# Substitutions in a nanobody against a Micrococcales SH3 domain-containing protein

The target is an SH3 domain-containing protein from Micrococcales, or possibly one domain of it: MAIEQVPLREQAHSLGPAQYGTPVHQAAEPLPVSAWIHTRTGHHHVVGVAVAWTSKAARIRYTDDHGREGYAWVWANAVTRR

The starting binder is a nanobody, numbered sequentially along its chain: QVQLQESGGGLVQAGGSLRLSCAASGTTVSKNIMGWYRQAPGKQREWVAGILPSGITKYADFVKGRFTISRDNAKNTVFLQMNSLKPEDTAVYYCNRPQGIFDDNPAPWGKGTQVTVSS

Co-folded model of the target and the binder:
């Protein structure tokens, strides 16, 4: 029986609440950013928006290579405002 | 305090090459994500290339093998080798160390270096 290659999931590794901390500021208006995410296929530079942040991390809404939206909390030092 | 200084830009004919340099102080380029970005007049700044602390490099799709990011850790300097230049590559080029979205801790941008590619 041949095994067909399963399409890769594009979900990024996301920080948990103990990592990203408090207080969490919700964006009144999404902020344009670029960011580095880490998925099963490695490191990716993505374009998106920051929708929330803390002093050390940001929650990014991004579009993957297949046009799908994803969310991830990433460390601040992986994020650049556009 | 982090300071980044870009150099190596200029006027070049299409098909030509330039090597950009980014001298850093106040940060260690080998221990941080470092990137090159560009901004043409009236356009948003866009990512060109990045190098991770591990040495992994990544490029925007429009680069198509024409540019190479590298670093010299002893000189604390990041480079962008730009070959097969096209007029659409005309922009101010910036290097950057990503460090978040806050005004009180902004990503350090240098003054940039102008690259102008004539047809």
């Amino acid at each position: 029986m041949a095994i067909e290659q399963v399409p890769l999931r594009e979900q990024a590794h996301s920080l948990g609440p103990a990592q990203y901390g408090t207080p969490v500021h919700q964006a009144a208006e999404p902020l344009p950013v670029s960011a580095w995410i880490h998925t099963r296929t490695g490191h990716h530079h993505v374009v998106g928006v920051a929708v929330a942040w803390t002093s050390k991390a940001a929650r990014i809404r991004y579009t993957d290579d297949h046009g799908r939206e994803g969310y991830a909390w990433v460390w601040a030092n992986a994020v650049t405002r556009r | 305090q982090v300071q980044l200084q870009e150099s190596g830009g200029g006027l070049v004919q299409a098909g030509g090459s330039l090597r950009l340099s980014c001298a850093a102080s106040g940060t260690t380029v080998s221990k941080n994500i470092m990137g090159w970005y560009r901004q043409a007049p009236g356009k948003q700044r866009e990512w060109v290339a990045g190098i991770l602390p591990s040495g992994i490099t990544k490029y925007a799709d429009f680069v198509k093998g024409r540019f190479t990011i590298s670093r010299d850790n002893a000189k604390n300097t990041v480079f962008l080798q730009m070959n097969s230049l096209k007029p659409e590559d005309t922009a101010v080029y910036y290097c950057n160390r990503p460090q978040g979205i806050f005004d009180d801790n902004p990503a350090p941008w240098g003054k940039g270096t102008q690259v102008t590619v004539s047809s």

All structures and binding effects here are computed, not measured.

Trial 1. Binder L52, in the CDR2 loop, rests against target W36 and H43, while Q99, in CDR3, forms a backbone-to-backbone hydrogen bond with target V79. What do L52→V and Q99→N do together? Result: Predicted affinity falls sharply. The model cannot place the nanobody reliably, and either shortened side chain could be responsible.

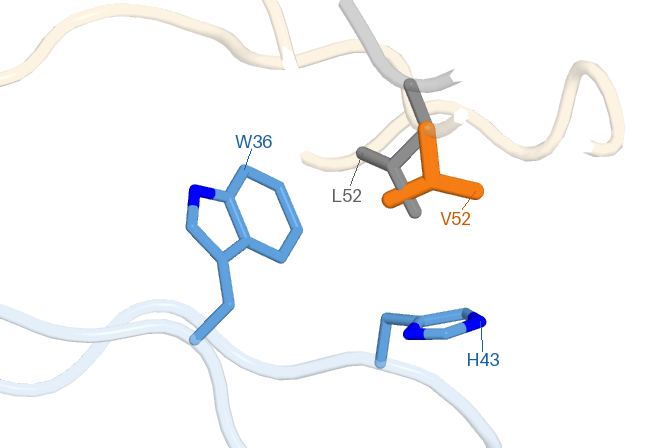
L52→V beside target W36 and H43, with the old side chain gray, the new one orange and target residues blue. Here and below, any dashes link polar atoms that lie close in one sampled model; the text follows the consensus of the predictions, so the two can differ.

Trial 2. Binder P98, in CDR3, sits against target A78. What happens with P98→E? Result: The variant is predicted to bind much more weakly. No dependable pose emerges, but a charged, flexible glutamate may be a poor substitute for a rigid ring beside a nonpolar alanine.

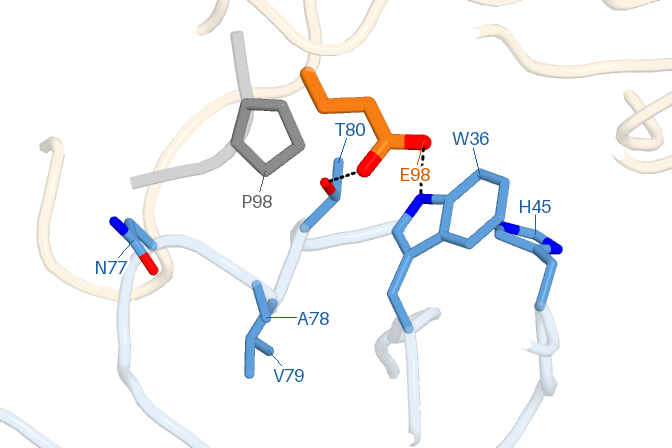
P98→E with target W36, H45 and N77 through T80.

Trial 3. Binder Q99 meets target V79 through its backbone. How does Q99→F fare? Result: Predicted binding is greatly reduced, and the pose is uncertain. Phenylalanine offers the same backbone atoms, so the original contact alone does not explain the loss.

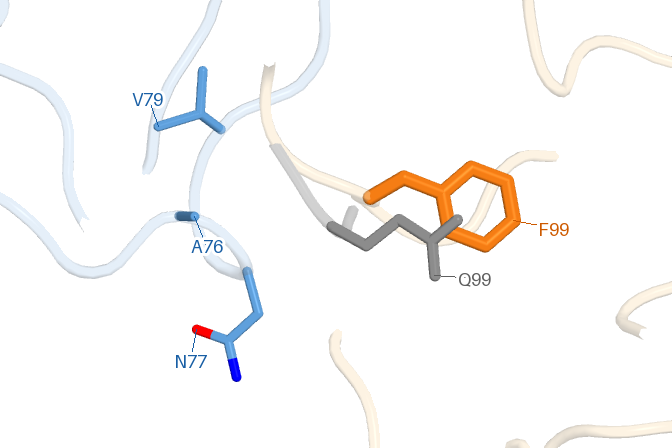
Q99→F near target A76, N77 and V79.

Trial 4. Binder L52 touches the rings of target W36 and H43. What comes of adding another ring with L52→Y? Result: By the model, the nanobody is far less likely to bind. Its placement is unresolved, so a poor fit for the larger, flatter side chain is only a guess.

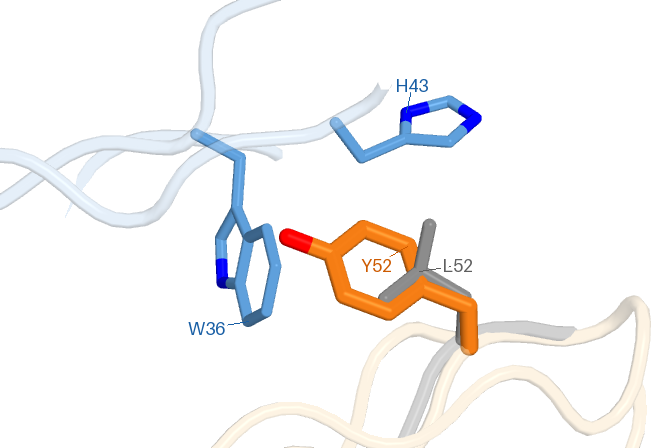
L52→Y laid onto the earlier design's pose, with target W36 and H43.

Trial 5. P98→G removes the binder ring that contacts target A78. How does the model respond? Result: Predicted affinity falls steeply. There is no reliable structure to inspect, but glycine may loosen a loop that proline holds in shape.

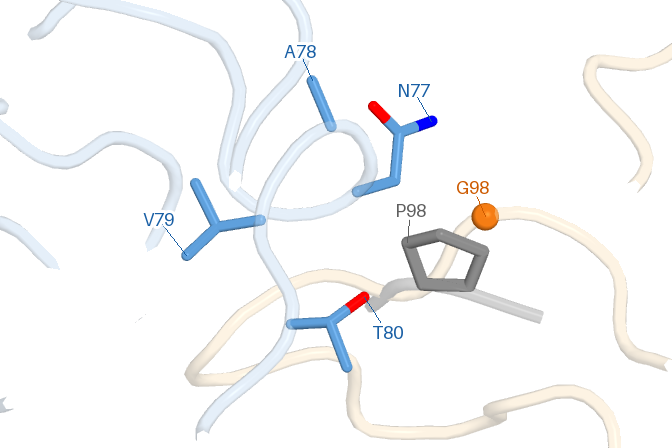
P98→G alongside target N77 through T80.

Trial 6. In CDR3, binder P98 touches target A78, and binder F102 leans on target W53. What about P98→L with F102→Q? Result: Predicted binding is strongly reduced, with no trustworthy pose. Lost loop rigidity or lost aromatic packing could be the cause, and this pair cannot separate them.

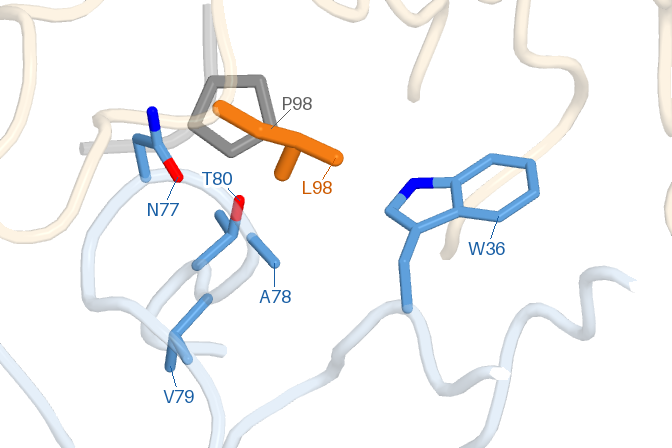
P98→L superimposed on the earlier design's pose, with target W36 and N77 through T80.

Trial 7. Binder K58, in CDR2, lies against target W36 and H43 and hydrogen-bonds to the latter's backbone, while binder F102 contacts target W53. What follows from K58→I and F102→T? Result: The variant is predicted to bind more weakly, and its position is unclear. Isoleucine cannot make lysine's side-chain hydrogen bond, and threonine offers little packing surface, so either may contribute.

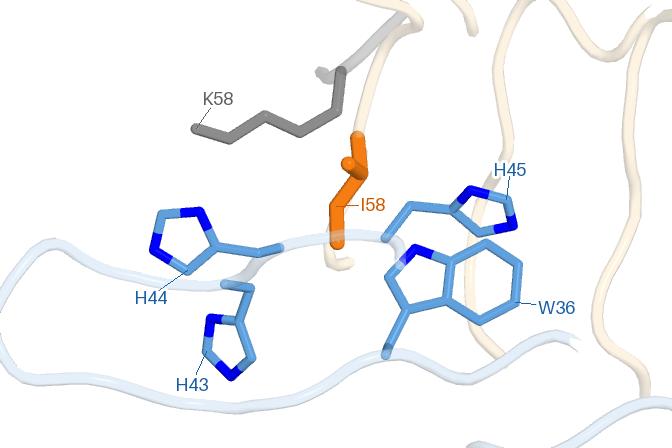
K58→I near target W36, H43, H44 and H45.

Trial 8. Binder L52 contacts target W36 and H43, whereas D103, in CDR3, only grazes target R81. How do L52→W and D103→Y affect the design? Result: Predicted affinity falls a long way. The model settles on no clear complex, leaving the effect of each bulky ring unknown.

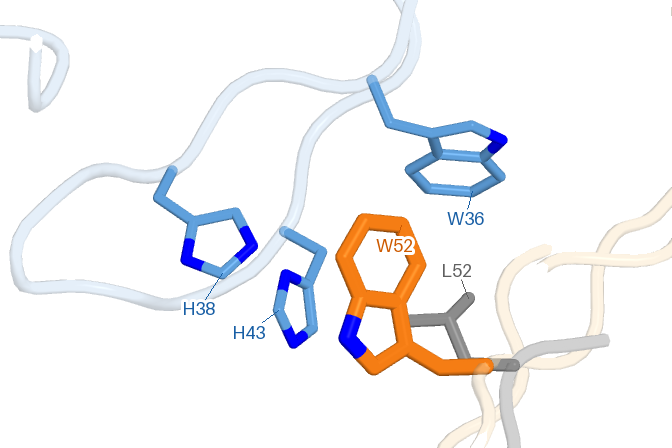
L52→W with target W36, H38 and H43.

Trial 9. Binder F102 rests on target W53. What does the smaller but still hydrophobic F102→L do? Result: Predicted binding is improved, and this becomes the working design. L102 keeps the contact with target W53 and adds target S55, while binder P98 gains target V79. Leucine may let CDR3 settle more closely in this pose.

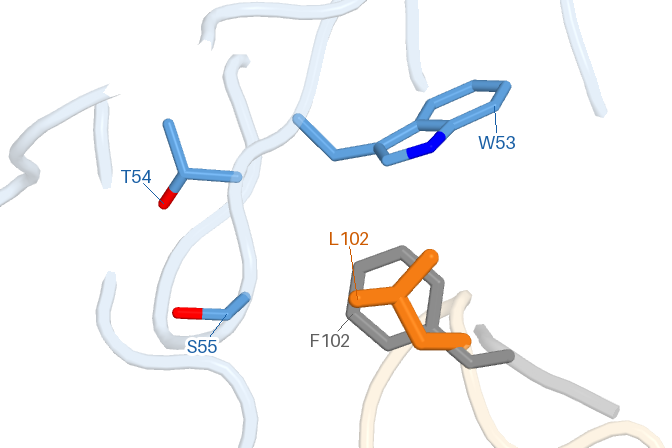
F102→L beside target W53, T54 and S55.

Trial 10. Binder I101, in CDR3, touches target A50, W53 and R81, and its backbone hydrogen-bonds to that arginine. What is the effect of I101→F? Result: The nanobody is much less likely to bind, by the model. No convincing pose is found, perhaps because the ring is hard to accommodate with the rest of the interface as it stands.

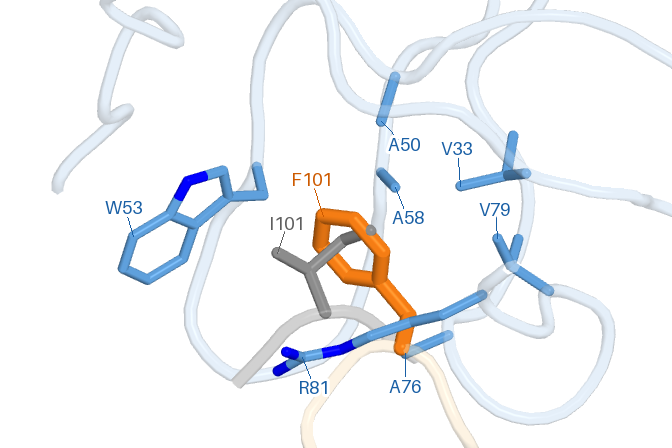
I101→F with target V33, A50, W53, A58, V79 and R81.

Trial 11. Binder K58 contacts target W36 and hydrogen-bonds to the backbone of target H43, while binder I101 meets target A50, W53 and R81. What if K58→A accompanies I101→F? Result: Predicted affinity rises, and both substitutions enter the working design. The pose shifts. F101 nestles among target V33, A50, W53, A58 and V79, with backbone hydrogen bonds to target V79 and R81. The binder's own A58 still touches target W36 but lacks lysine's hydrogen bond. Binder I56 replaces L52 against target H43, binder P98 trades target A78 for T80, and binder Q99 gains a backbone bond with target R81, while binder N96 loses its bond to target T80. Only K58→A distinguishes this from trial 10, so releasing the lysine's hold may let the nanobody move and seat the ring. Its value without F101 is untested.

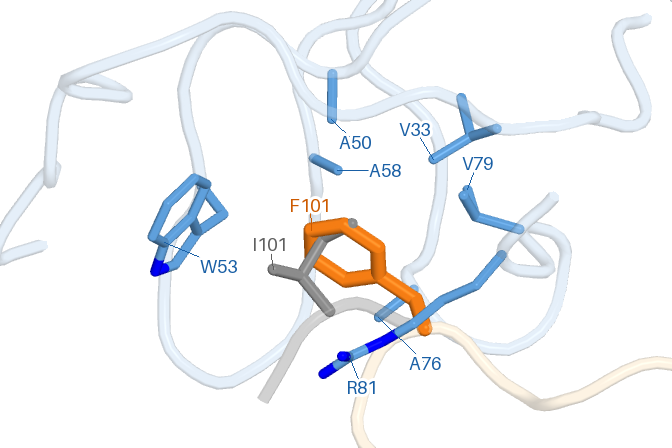
I101→F, made together with K58→A, with target V33, A50, W53, A58, V79 and R81.

Trial 12. Binder L52 now packs only against target W36. How does L52→R fare? Result: The variant is predicted to bind more tightly and becomes the working design. R52 spans target W36 and A78, and binder I56 also gains target W36. Arginine's long, flexible chain probably supplies useful reach. The earlier substitutions here were made before the pose shifted, so they are not direct comparisons.

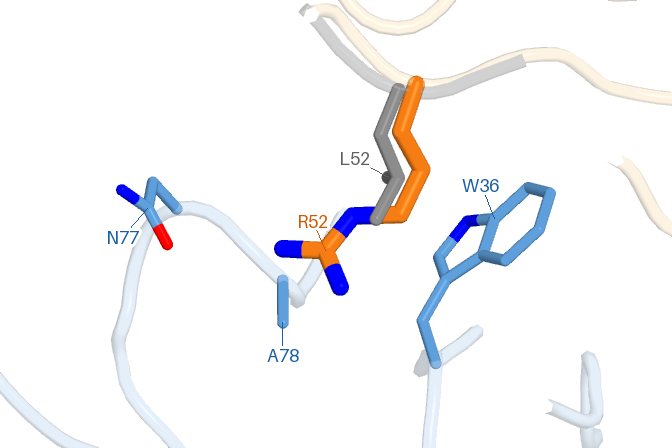
L52→R next to target W36, N77 and A78.

Trial 13. Binder F101 is surrounded by target L31, V33, A50, W53, A58 and V79, with backbone bonds to target V79 and R81. What does F101→V change? Result: Predicted binding is sharply reduced. Valine reaches only target W53, A58 and R81, and the backbone bonds disappear. Other contacts rearrange: binder Y37 gains a hydrogen bond to target T80, and binder R52 swaps target A78 for H43. Valine seems too small to fill the hydrophobic pocket.

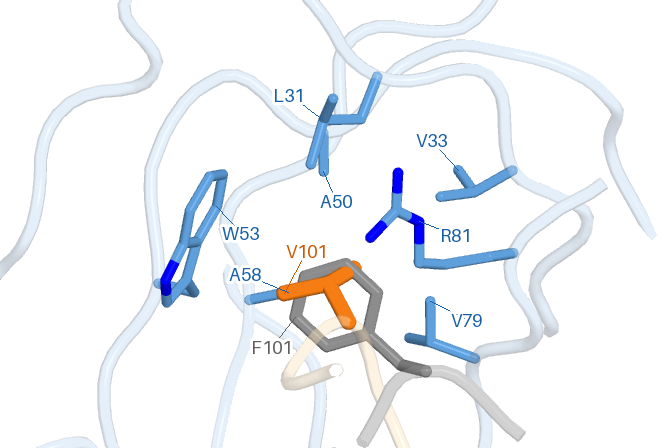
F101→V among target L31, V33, A50, W53, A58, V79 and R81.

Trial 14. Binder L102 now lies against target A76. What happens when L102→F restores the original residue? Result: Predicted affinity rises, and the working design takes back phenylalanine. F102 contacts target W53 and S55 as well as A76. The contrast with trial 9 suggests that the preferred size depends on the pose, with the larger ring now reaching a surface that leucine misses.

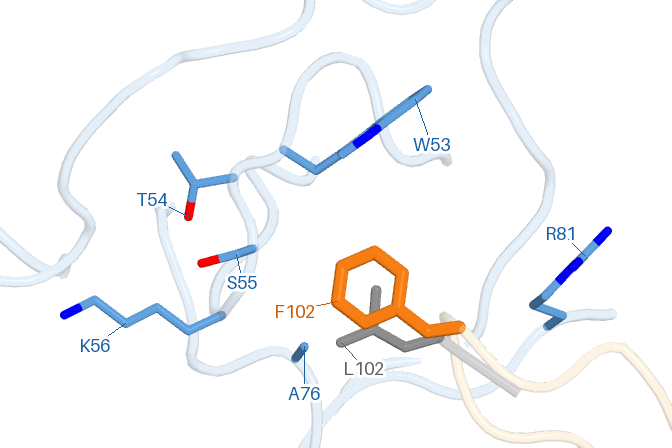
L102→F with target W53 through K56, A76 and R81.

Trial 15. Binder G50, in CDR2, makes only glancing contact with target W36. What does G50→Y bring? Result: The design is predicted to bind far more weakly. Tyrosine packs against target W36 and H45, but binder I33, R52 and I56 lose target T80, A78 and W36, respectively. The added bulk may wedge neighboring contacts apart.

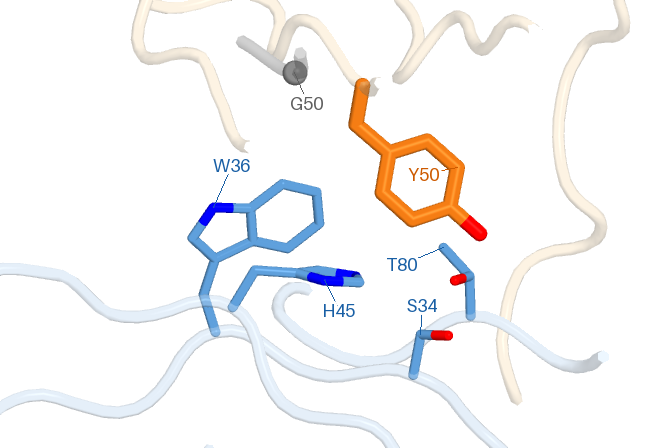
G50→Y near target S34, W36, H45 and T80.

Trial 16. Binder G50 and D103 just brush target W36 and R81, respectively. How do G50→D and D103→N play out? Result: Predicted affinity falls heavily. D50 hydrogen-bonds to target W36 and H45, and the N103 backbone bonds to target R81, while binder R52 loses target A78. Burying aspartate's charge may cost more than the bonds repay, though neither substitution is tested alone.

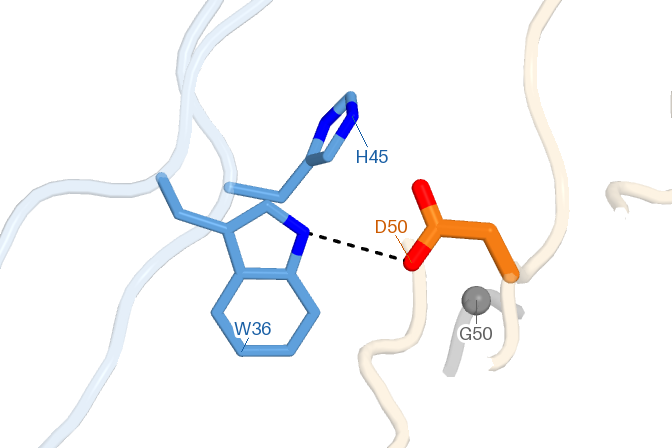
G50→D beside target W36 and H45.

Trial 17. Binder P98 now rests on target T80. What does the polar P98→N do? Result: By the model, binding is much less likely. Asparagine still touches target T80, but binder I33 no longer does. As with the other replacements at this position, losing proline's constraint on the loop is a plausible cause.

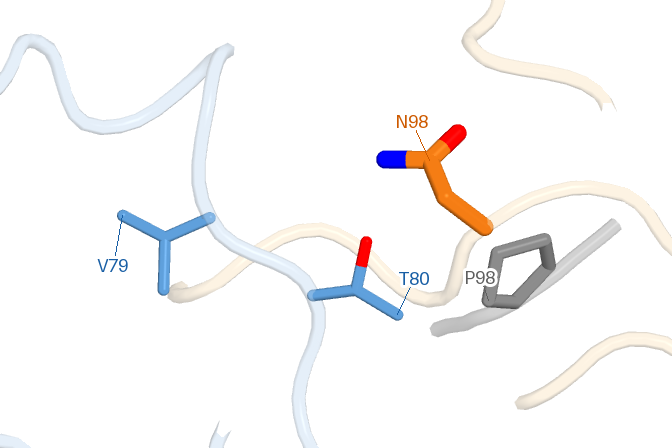
P98→N with target V79 and T80.

Trial 18. Binder G100, in CDR3, skims target V79 and R81. Does G100→Q make a difference? Result: Predicted binding is essentially unchanged, and the working design keeps glycine. Glutamine lightly brushes target A76, N77, V79, T80 and R81, apparently adding no firm contact.

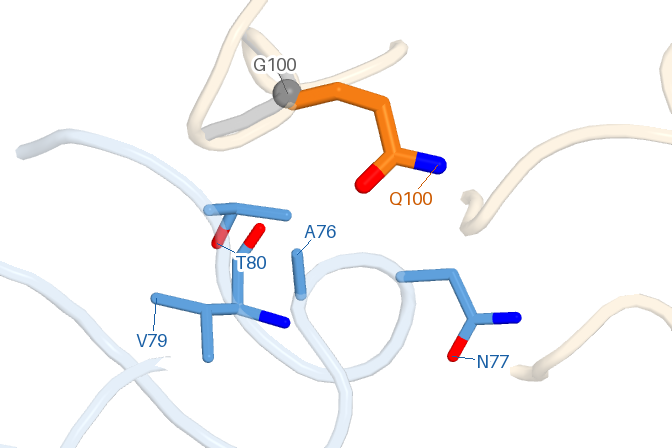
G100→Q near target A76, N77, V79 and T80.

The best design overall carries L52→R, K58→A and I101→F. Its interface is modelled with confidence, and it is predicted to bind much more tightly than the starting nanobody.

Its sequence is: QVQLQESGGGLVQAGGSLRLSCAASGTTVSKNIMGWYRQAPGKQREWVAGIRPSGITAYADFVKGRFTISRDNAKNTVFLQMNSLKPEDTAVYYCNRPQGFFDDNPAPWGKGTQVTVSS

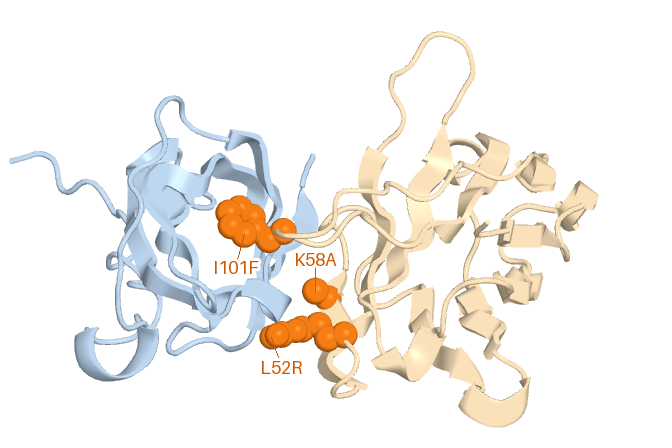
The final complex, with the target pale blue, the binder pale orange and side chains that differ from the start as orange spheres.

What does this target want from a binder? In CDR3, the predictions favor phenylalanine at 101, filling the pocket of target V33, A50, W53, A58 and V79. Position 102 does best with a hydrophobic side chain against target W53, phenylalanine in the final pose. Binder Q99 and F101 pair their backbones with target R81 and V79, and P98 probably holds the loop in shape.

Around target W36, the predictions favor packing from binder I33 and I56, a long arginine at 52 and a small alanine at 58, with framework W47 against target H45. Binder A58 and F101 are best kept together, since the ring is favored only once the lysine is replaced. The predictions argue against replacing P98, putting phenylalanine at 99, shrinking 101 to valine, or adding bulk, and possibly charge, at binder position 50, even when doing so creates new contacts.